Target, a galectin from Dreissena polymorpha: MATVATYPPTPFIYNMGSIYKGKTIFISGFIPPNADRFNVNFESKPWGPDIAFHCDFRVNQNVIVLNSFANNAWGTEERVTKDFPLKPKDFFEMTIRVEKDGFKVSVNNNCHLHYNHRMKPLSQFTHLRIDGSVIIKKVRHQ

Starting binder, a nanobody (VHH): QVQLVESGGGLVQAGGSLRLSCAASGSNIGYYRTGWYRQAPGKQRELVAAISEFGGTDYADSVKGRFTLSRDNAKNTVYLQMNSLKPEDTAVYYCNVRGGGNYWGQGTQVTVSS

Predicted complex (target, then binder):
Amino acid sequence: MATVATYPPTPFIYNMGSIYKGKTIFISGFIPPNADRFNVNFESKPWGPDIAFHCDFRVNQNVIVLNSFANNAWGTEERVTKDFPLKPKDFFEMTIRVEKDGFKVSVNNNCHLHYNHRMKPLSQFTHLRIDGSVIIKKVRHQ
Amino acid sequence: QVQLVESGGGLVQAGGSLRLSCAASGSNIGYYRTGWYRQAPGKQRELVAAISEFGGTDYADSVKGRFTLSRDNAKNTVYLQMNSLKPEDTAVYYCNVRGGGNYWGQGTQVTVSS
Repeated sequence: MATVATYPPTPFIYNMGSIYKGKTIFISGFIPPNADRFNVNFESKPWGPDIAFHCDFRVNQNVIVLNSFANNAWGTEERVTKDFPLKPKDFFEMTIRVEKDGFKVSVNNNCHLHYNHRMKPLSQFTHLRIDGSVIIKKVRHQ
Repeated sequence: QVQLVESGGGLVQAGGSLRLSCAASGSNIGYYRTGWYRQAPGKQRELVAAISEFGGTDYADSVKGRFTLSRDNAKNTVYLQMNSLKPEDTAVYYCNVRGGGNYWGQGTQVTVSS
């Protein structure tokens, strides 16, 4: 497991190589006071246009909004409202794993969401982007 | 639906400056990622500068320190200030917005002579 960055600024954009079943991203960070939202994306190129996985943590609304961007459009949103795992002024540990059928996100070894793959082949997505109201402490991947 | 109109291109001598504008209509660009791309003859379109929906900016290595992207939400306009221009900056410059869809302007020509 290699550390990609320590305390990088946002927007954080990183060429992690093609995603594949079993790829795992680890993100630790801090939610600033008065945070509204931040997102974690797997994108086809720096700054898109295509987004395999858009995971938007709306801290000010206690909801996770999930989507993909393909064919010049957003798809249908999926919303996860139960047991929102992040609070302002708190540290967090997040794991995102690419599984056979979708993406799995765990926060603080607890929250579980699953987002089915909408776009294939997965290999076309090479870039991680993290942006918004978040202080990134460390990003690692394997 | 978003429409984008670029302006401010032209012919300039090396070392000179230009300011490109991208005026948007049909949607409020302050909520969306916007960017400038360029395409020189015989080359692929490349990202020059981007500003996220959160206001953070990123620049291609070839333009860092010389180009500055800014956004004026009241005028629904994105700017690219290009200083210390070089002949290799010669290209058609395109504005891009990703909102409900992915929108492009028609481009504005920038030509830098020696």

The site lay across target strands carrying Ile13, Arg37, Asn39, Ile51, Phe69, Arg129 and Asp131, and loops carrying Pro11, Pro46 to Pro49, Asn72 to Trp74 and Gly132. The starting nanobody surrounded target Trp47 with CDR1, CDR2 and framework residues, while CDR3 reached toward target Phe69 and Trp74.

All structures were computed, as was every verdict on whether binding improved, declined or held; nothing was measured. Each candidate was compared with the reference, the leading design at that point. Mutations are always in the binder, and numbering is sequential along each chain, not an antibody scheme.

## Candidate 1

CDR3 received arginine in place of Gly101 and aspartate in place of Asn102. The glycine had grazed target Phe69 and Asn72, and the asparagine had rested against both. The candidate scored far below the reference. It could not be placed reliably on the target, so no contacts explained the loss.

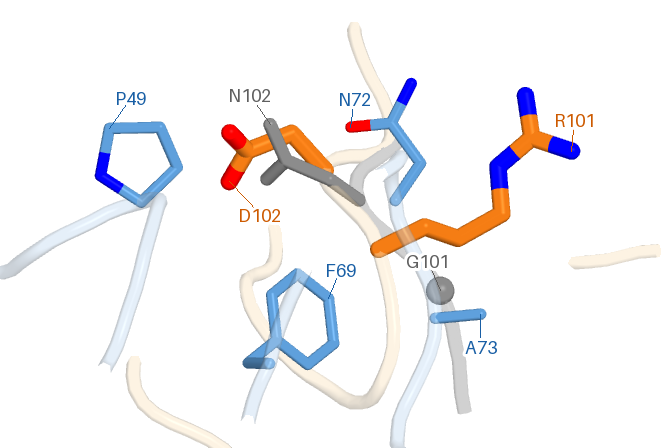
Arg101 and Asp102, overlaid on the reference pose near target Phe69 and Asn72, with old side chains gray, new ones orange and target residues blue. These views use one predicted model apiece and draw its polar contacts as dashes; the description keeps to bonds found in a majority of the models.

## Candidate 2

This candidate had tryptophan in place of Phe54, alanine in place of Gly56 and tyrosine in place of Asn102. In CDR2, Phe54 had lain against target Arg37, Asp131 and Gly132, and Gly56 had brushed target Pro11 and Trp47; Asn102 had met target Phe69 and Asn72. By the score it was far inferior, and its binding position was uncertain. All three residues grew, so crowding was one possible cause.

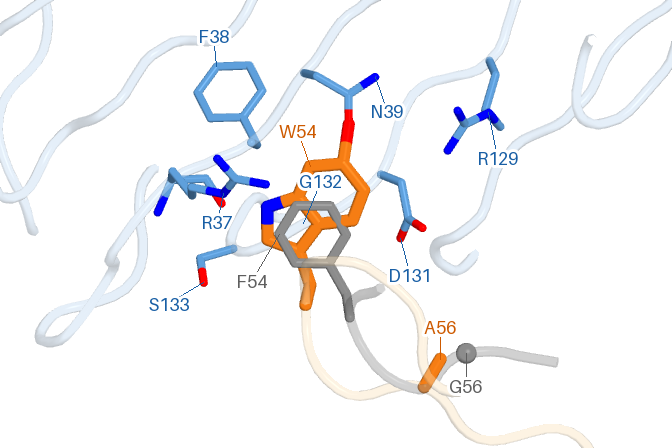
Trp54 and Ala56 with target Arg37, Asp131 and Gly132.

## Candidate 3

The mutations were glutamate in place of Arg33 (CDR1), phenylalanine in place of Asp58 (CDR2) and arginine in place of Gly101. Arg33 and Asp58 had each touched and hydrogen-bonded to target Trp47, Arg33 through that residue's backbone. Gly101 had skimmed target Phe69 and Asn72. The result scored far above the reference and replaced it, carrying all three forward.

Glu33 touched and hydrogen-bonded to target Trp47 and formed a salt bridge with target Arg129. Phe58 lay against target Ile13, Pro46 and Trp47, and Arg101 against target Ala73. Binder Glu53 now paired with target Arg37, clear of the like charge of target Asp131. Binder Arg98 left target Ile51 and bonded to the target Trp47 backbone, while binder Gly100 gained a backbone hydrogen bond with target Trp74.

Better charge matching and an aromatic ring on a nonpolar patch probably helped, though no mutation was isolated. Arg101 had also been in candidate 1, which cast suspicion on Asp102 there.

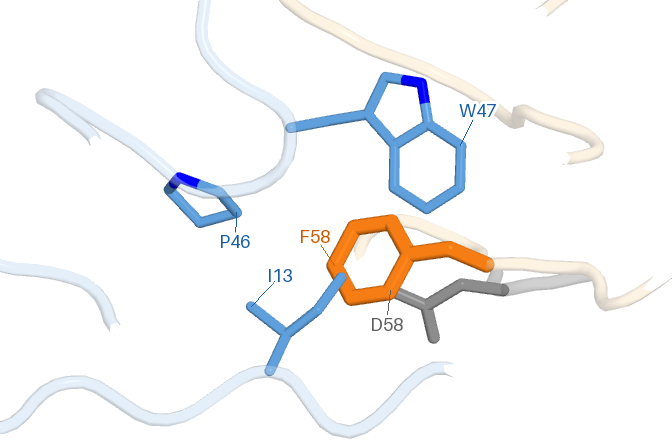
Phenylalanine in place of Asp58, with target Ile13, Pro46 and Trp47.

## Candidate 4

Tyrosine went in place of Ala50, asparagine in place of Thr57 and glutamine in place of Asn102. Ala50 had sat against target Trp47 and Thr57 had grazed target Pro11, both from CDR2. Asn102 had touched target Phe69 and Asn72, hydrogen-bonding to the latter through both backbone and side chain. The candidate was far inferior by the score.

Tyr50 and Asn57 kept their predecessors' contacts, but Gln102 retained only a backbone hydrogen bond to target Asn72. Binder Phe58 lost target Pro46, Arg98 lost target Phe69, and Gly100 lost its bond to target Trp74. The larger side chains at 50 and 102 may have loosened both loops.

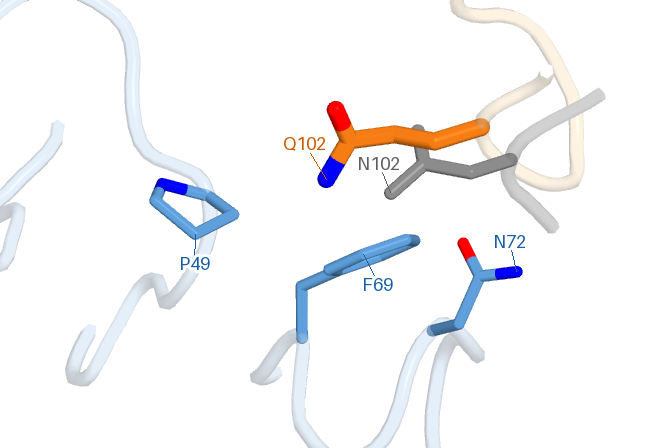
Glutamine in place of Asn102, with target Pro49, Phe69 and Asn72.

## Candidate 5

Here isoleucine stood in place of Glu33, which had bonded to target Trp47 and Arg129, and tryptophan in place of Phe58, which had covered target Ile13, Pro46 and Trp47. This pair scored well below the reference, a large drop.

Trp58 covered the same patch, but Ile33 only touched target Trp47, without the hydrogen bond or salt bridge. Binder Glu53 again neared target Asp131, and CDR3 lost hydrogen bonds to target Pro49 and Asn72. Removing the acid seemed the likelier cause.

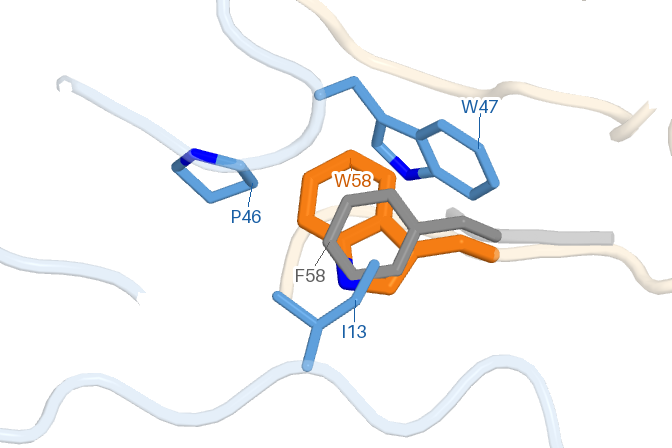
Tryptophan in place of Phe58, with target Ile13, Pro46 and Trp47.

## Candidate 6

The candidate combined tyrosine in place of Ala50 with methionine in place of both Phe58 and Gly100. The first two positions had flanked target Trp47, Phe58 also reaching target Ile13 and Pro46, and Gly100 had bonded backbone to backbone with target Trp74. It scored far lower than the reference.

The new residues kept those contacts, but binder Glu33 lost its hydrogen bond to target Trp47. Tyr50, shared with candidate 4, may have crowded that tryptophan.

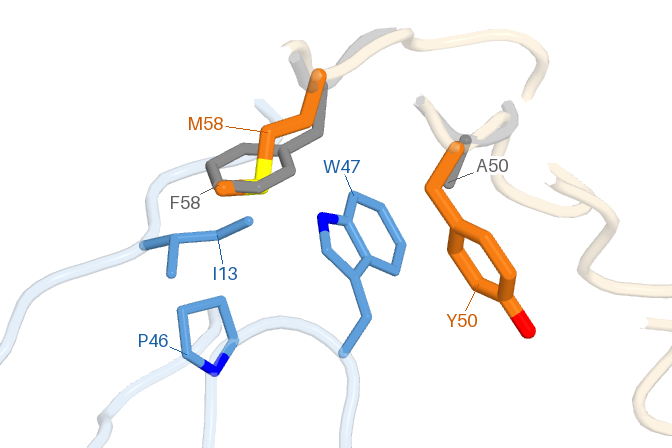
Met58 and Tyr50 with target Ile13, Pro46 and Trp47.

## Candidate 7

Serine was put in place of Gly30, a CDR1 residue with no lasting target contact, and aspartate in place of Gly100, whose backbone had bonded to target Trp74. The candidate was superior by the score and became the reference, with both mutations retained.

Ser30 still made no consistent contact, Asp100 kept the backbone bond, and binder Arg98 newly leaned on target Trp74. Replacing flexible glycines may have steadied the loops, but the contacts did not show which mutation mattered.

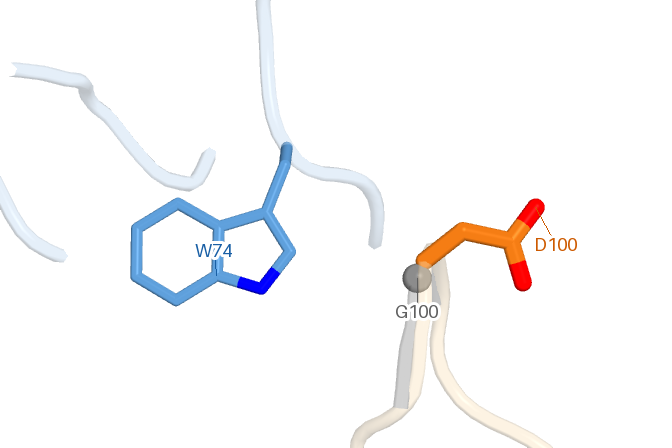
Aspartate in place of Gly100, with target Trp74.

## Candidate 8

The mutations were tyrosine in place of Phe54, histidine in place of Arg98 and serine in place of Asp100. Phe54 had met target Arg37, Asp131 and Gly132, and Asp100 the target Trp74 backbone. Arg98, though near the like charge of target Arg129, had bonded to the backbone of target Trp47 and Pro49 and touched target Phe69 and Trp74.

The candidate fell far below the reference in score, with no dependable placement. Histidine, shorter and mostly neutral, probably could not span arginine's contacts, although the other mutations may have contributed.

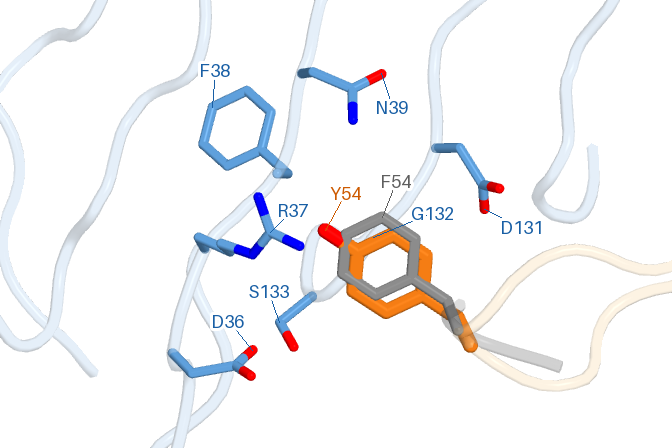
Tyrosine in place of Phe54, with target Arg37, Asp131 and Gly132.

## Candidate 9

CDR2 took arginine in place of Phe54, alanine in place of Thr57 and tyrosine in place of Phe58. The old residues had respectively touched target Arg37, Asp131 and Gly132, grazed target Pro11, and covered target Ile13, Pro46 and Trp47. By the score, the candidate was inferior.

Ala57 and Tyr58 preserved those contacts. Arg54 kept target Gly132 and formed a salt bridge with target Asp36, but sat near the positive target Arg37, which may have outweighed the gain. CDR3 contacts also shifted around target Asn72 and Ala73.

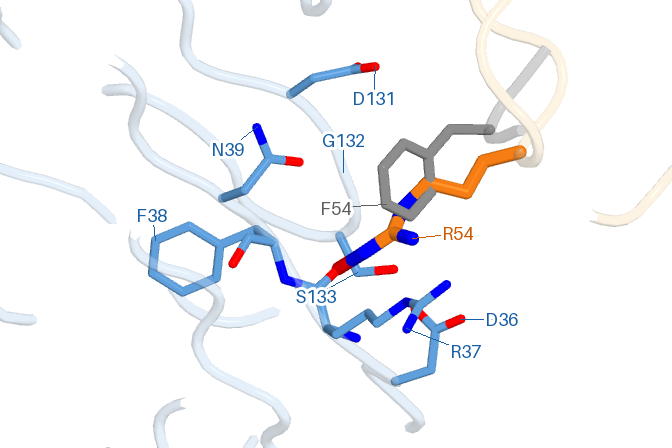
Arginine in place of Phe54, with target Asp36, Arg37 and Gly132.

## Candidate 10

This candidate carried valine in place of Glu33, tryptophan in place of Glu53 and lysine in place of Phe54. The glutamates had paired with target Arg129 and Arg37 respectively, Glu33 also bonding to target Trp47. Phe54 had rested on target Arg37, Asp131 and Gly132. It scored far below the reference.

Val33 merely touched target Trp47, Trp53 took over the phenylalanine's contacts, and Lys54 paired with target Asp36. Binder Phe58 lost target Trp47, and Arg98 and Asp100 lost target Trp74. New contacts, including some from the framework, apparently could not make up for these losses and for both missing acids.

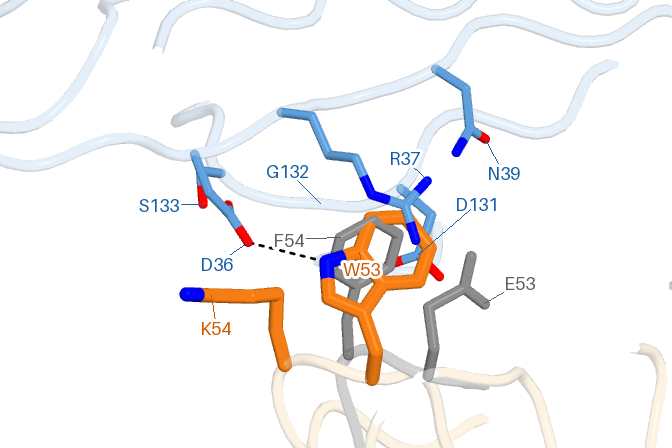
Lys54 and Trp53 with target Asp36, Arg37, Asp131 and Gly132.

## Candidate 11

Asparagine went in place of Ser52, which had touched target Trp47 and hydrogen-bonded to target Asp131, and valine in place of Phe58, the cover for target Ile13, Pro46 and Trp47. The pair proved far inferior by the score.

Asn52 kept both of serine's interactions, whereas Val58 reached only target Trp47. Valine was probably too short for this nonpolar patch.

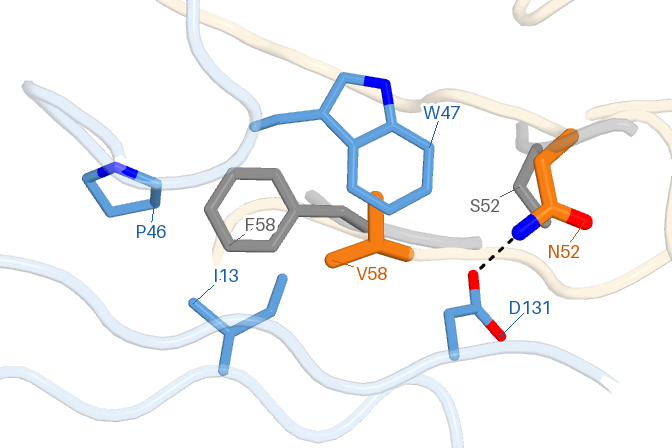
Val58 and Asn52 with target Ile13, Pro46, Trp47 and Asp131.

## Candidate 12

The candidate had serine in place of Ala50, which had adjoined target Trp47, and isoleucine in place of Gly56, which had brushed target Pro11 and Trp47. Its score was far below the reference's, and the model could not settle its position. A polar group beside the tryptophan or a branched residue in the CDR2 turn could have been responsible.

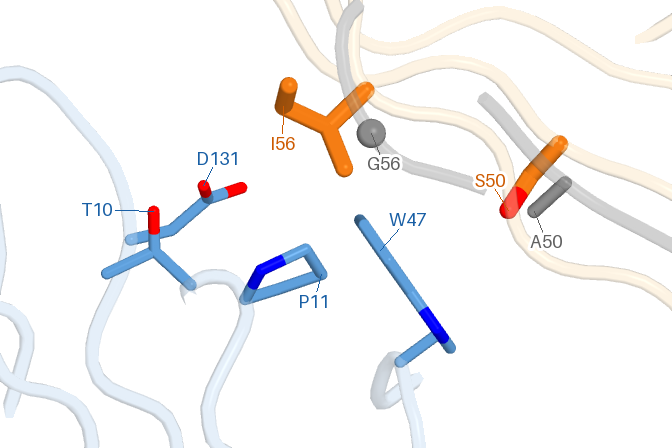
Ile56 and Ser50 with target Pro11, Trp47 and Asp131.

## Candidate 13

The mutations were asparagine in place of Ser52, isoleucine in place of Thr57 and lysine in place of Gly99. Ser52 had engaged target Trp47 and Asp131, Thr57 had skimmed target Pro11, and the Gly99 backbone had bonded to target Trp74. The candidate scored about level with the reference, which was kept.

Asn52 and Lys99 preserved the old interactions, Ile57 had no persistent contact, and binder Arg98 lost target Trp74. A backbone bond can survive a side-chain change, which may explain the tolerance at 99. The tolerance of Asn52 pointed further to Val58 as the problem in candidate 11.

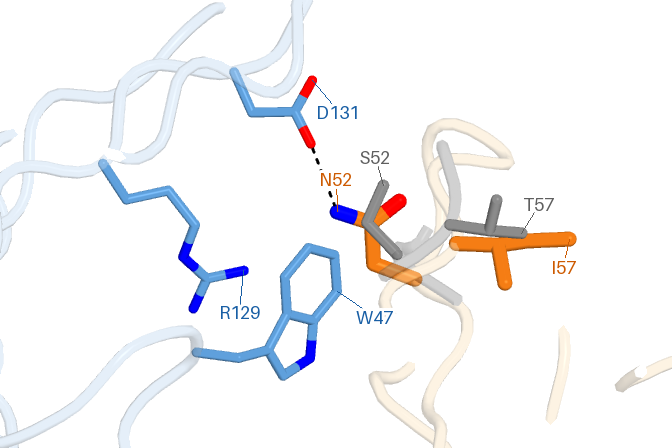
Asn52 and Ile57 with target Trp47, Arg129 and Asp131.

## Candidate 14

Methionine stood in place of Ala50, beside target Trp47, and leucine in place of Asp100, the backbone partner of target Trp74. This candidate scored below the reference.

Both contacts survived, and binder framework residues Tyr37 and Leu47 reached target Trp47 and Pro46 respectively. However, binder Arg98 lost target Trp74, and Asn102 no longer rested on target Asn72, despite gaining a hydrogen bond to it. The larger residues may have shifted the binder at the expense of CDR3.

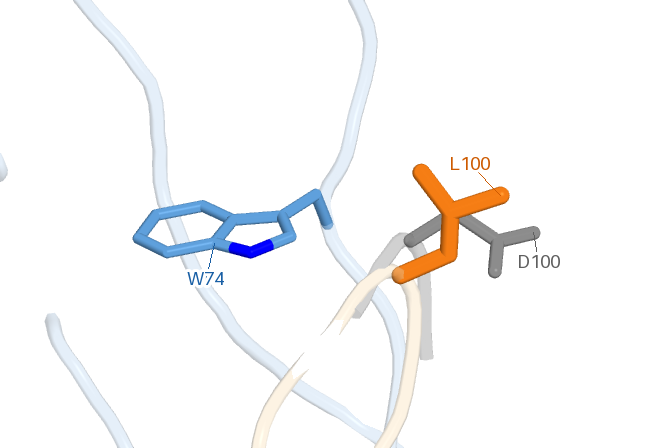
Leucine in place of Asp100, with target Trp74.

## Candidate 15

CDR2 received arginine in place of Ser52, serine in place of Thr57 and tyrosine in place of Phe58. Ser52 had met target Trp47 and Asp131, Thr57 had grazed target Pro11, and Phe58 had covered target Ile13, Pro46 and Trp47. The score put it far below the reference, and no reliable placement emerged.

Tyr58 had kept its contacts in candidate 9, so Arg52 was the likelier cause, perhaps too long for the space or repelled by target Arg129.

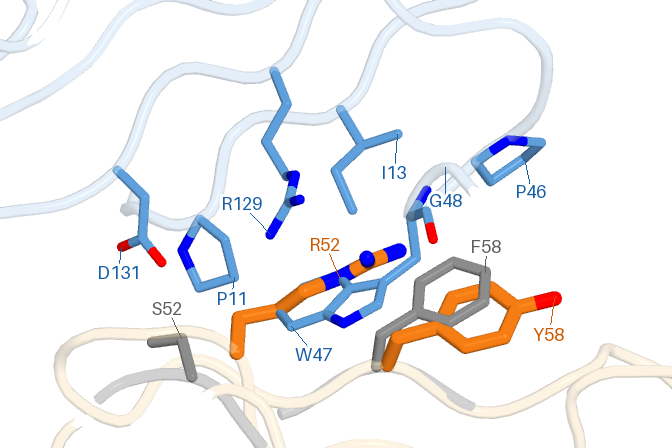
Arg52 and Tyr58, overlaid on the reference pose near target Trp47, Arg129 and Asp131.

## Candidate 16

This candidate had glutamate in place of Ala50, methionine in place of Phe58 and isoleucine in place of Asp100. The first two positions had bordered target Trp47, Phe58 also touching target Ile13 and Pro46, and Asp100 had bonded to the target Trp74 backbone. It was far inferior by the score and lacked a trustworthy binding position. Burying a charge against the tryptophan may have been costly, but the three effects could not be separated.

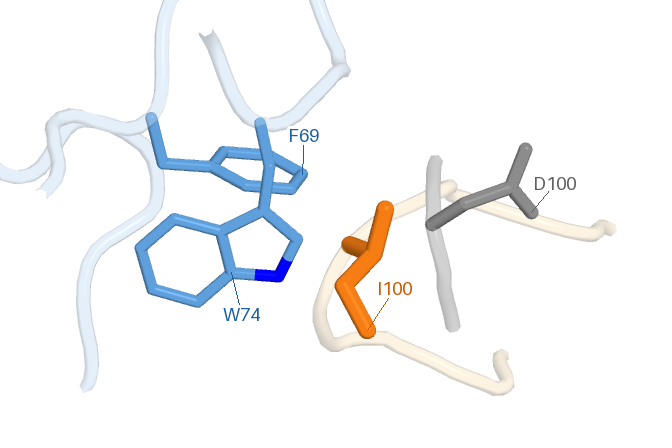
Isoleucine in place of Asp100, overlaid on the reference pose near target Phe69 and Trp74.

## The final design and the target's preferences

Candidate 7 was the best overall: QVQLVESGGGLVQAGGSLRLSCAASGSNISYYETGWYRQAPGKQRELVAAISEFGGTFYADSVKGRFTLSRDNAKNTVYLQMNSLKPEDTAVYYCNVRGDRNYWGQGTQVTVSS

It carried Ser30, Glu33, Phe58, Asp100 and Arg101, scored far above the starting nanobody, and had a confidently predicted interface.

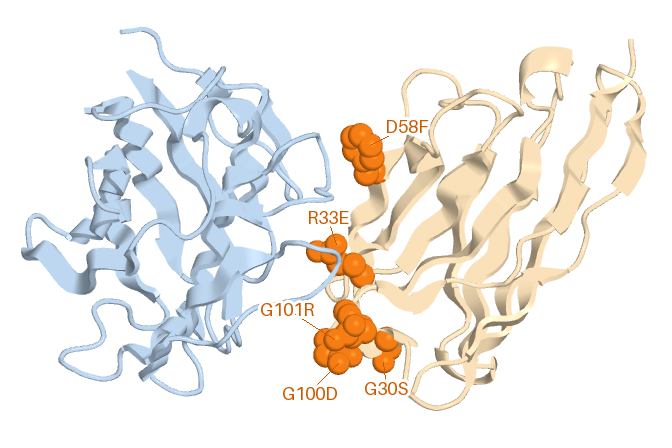
The final complex, with the target pale blue, the binder pale orange and side chains that differ from the start as orange spheres.

The predictions favored a close enclosure of target Trp47 by binder Glu33, Leu47, Ala50, Ser52 and Phe58. Position 50 did best small and nonpolar, 52 with a compact hydrogen-bonding partner for target Asp131, and 58 with a phenyl ring reaching target Ile13 and Pro46. They also favored acids at binder 33 and 53, opposite target Arg129 and Arg37, with phenylalanine at 54. In CDR3, the preferred arrangement had Arg98 spanning both target tryptophans, backbone bonds from 99 and 100 to target Trp74, Arg101 against target Ala73, and Asn102 against target Phe69 and Asn72.

Since mutations always came in groups, the warnings are tentative. The predictions disfavored bulk or polarity at binder 50, replacing Gly56, losing the acids, arginine at 52, positive charge at 54, a short side chain at 58, nonpolar residues at 100, and replacing Arg98 or Asn102.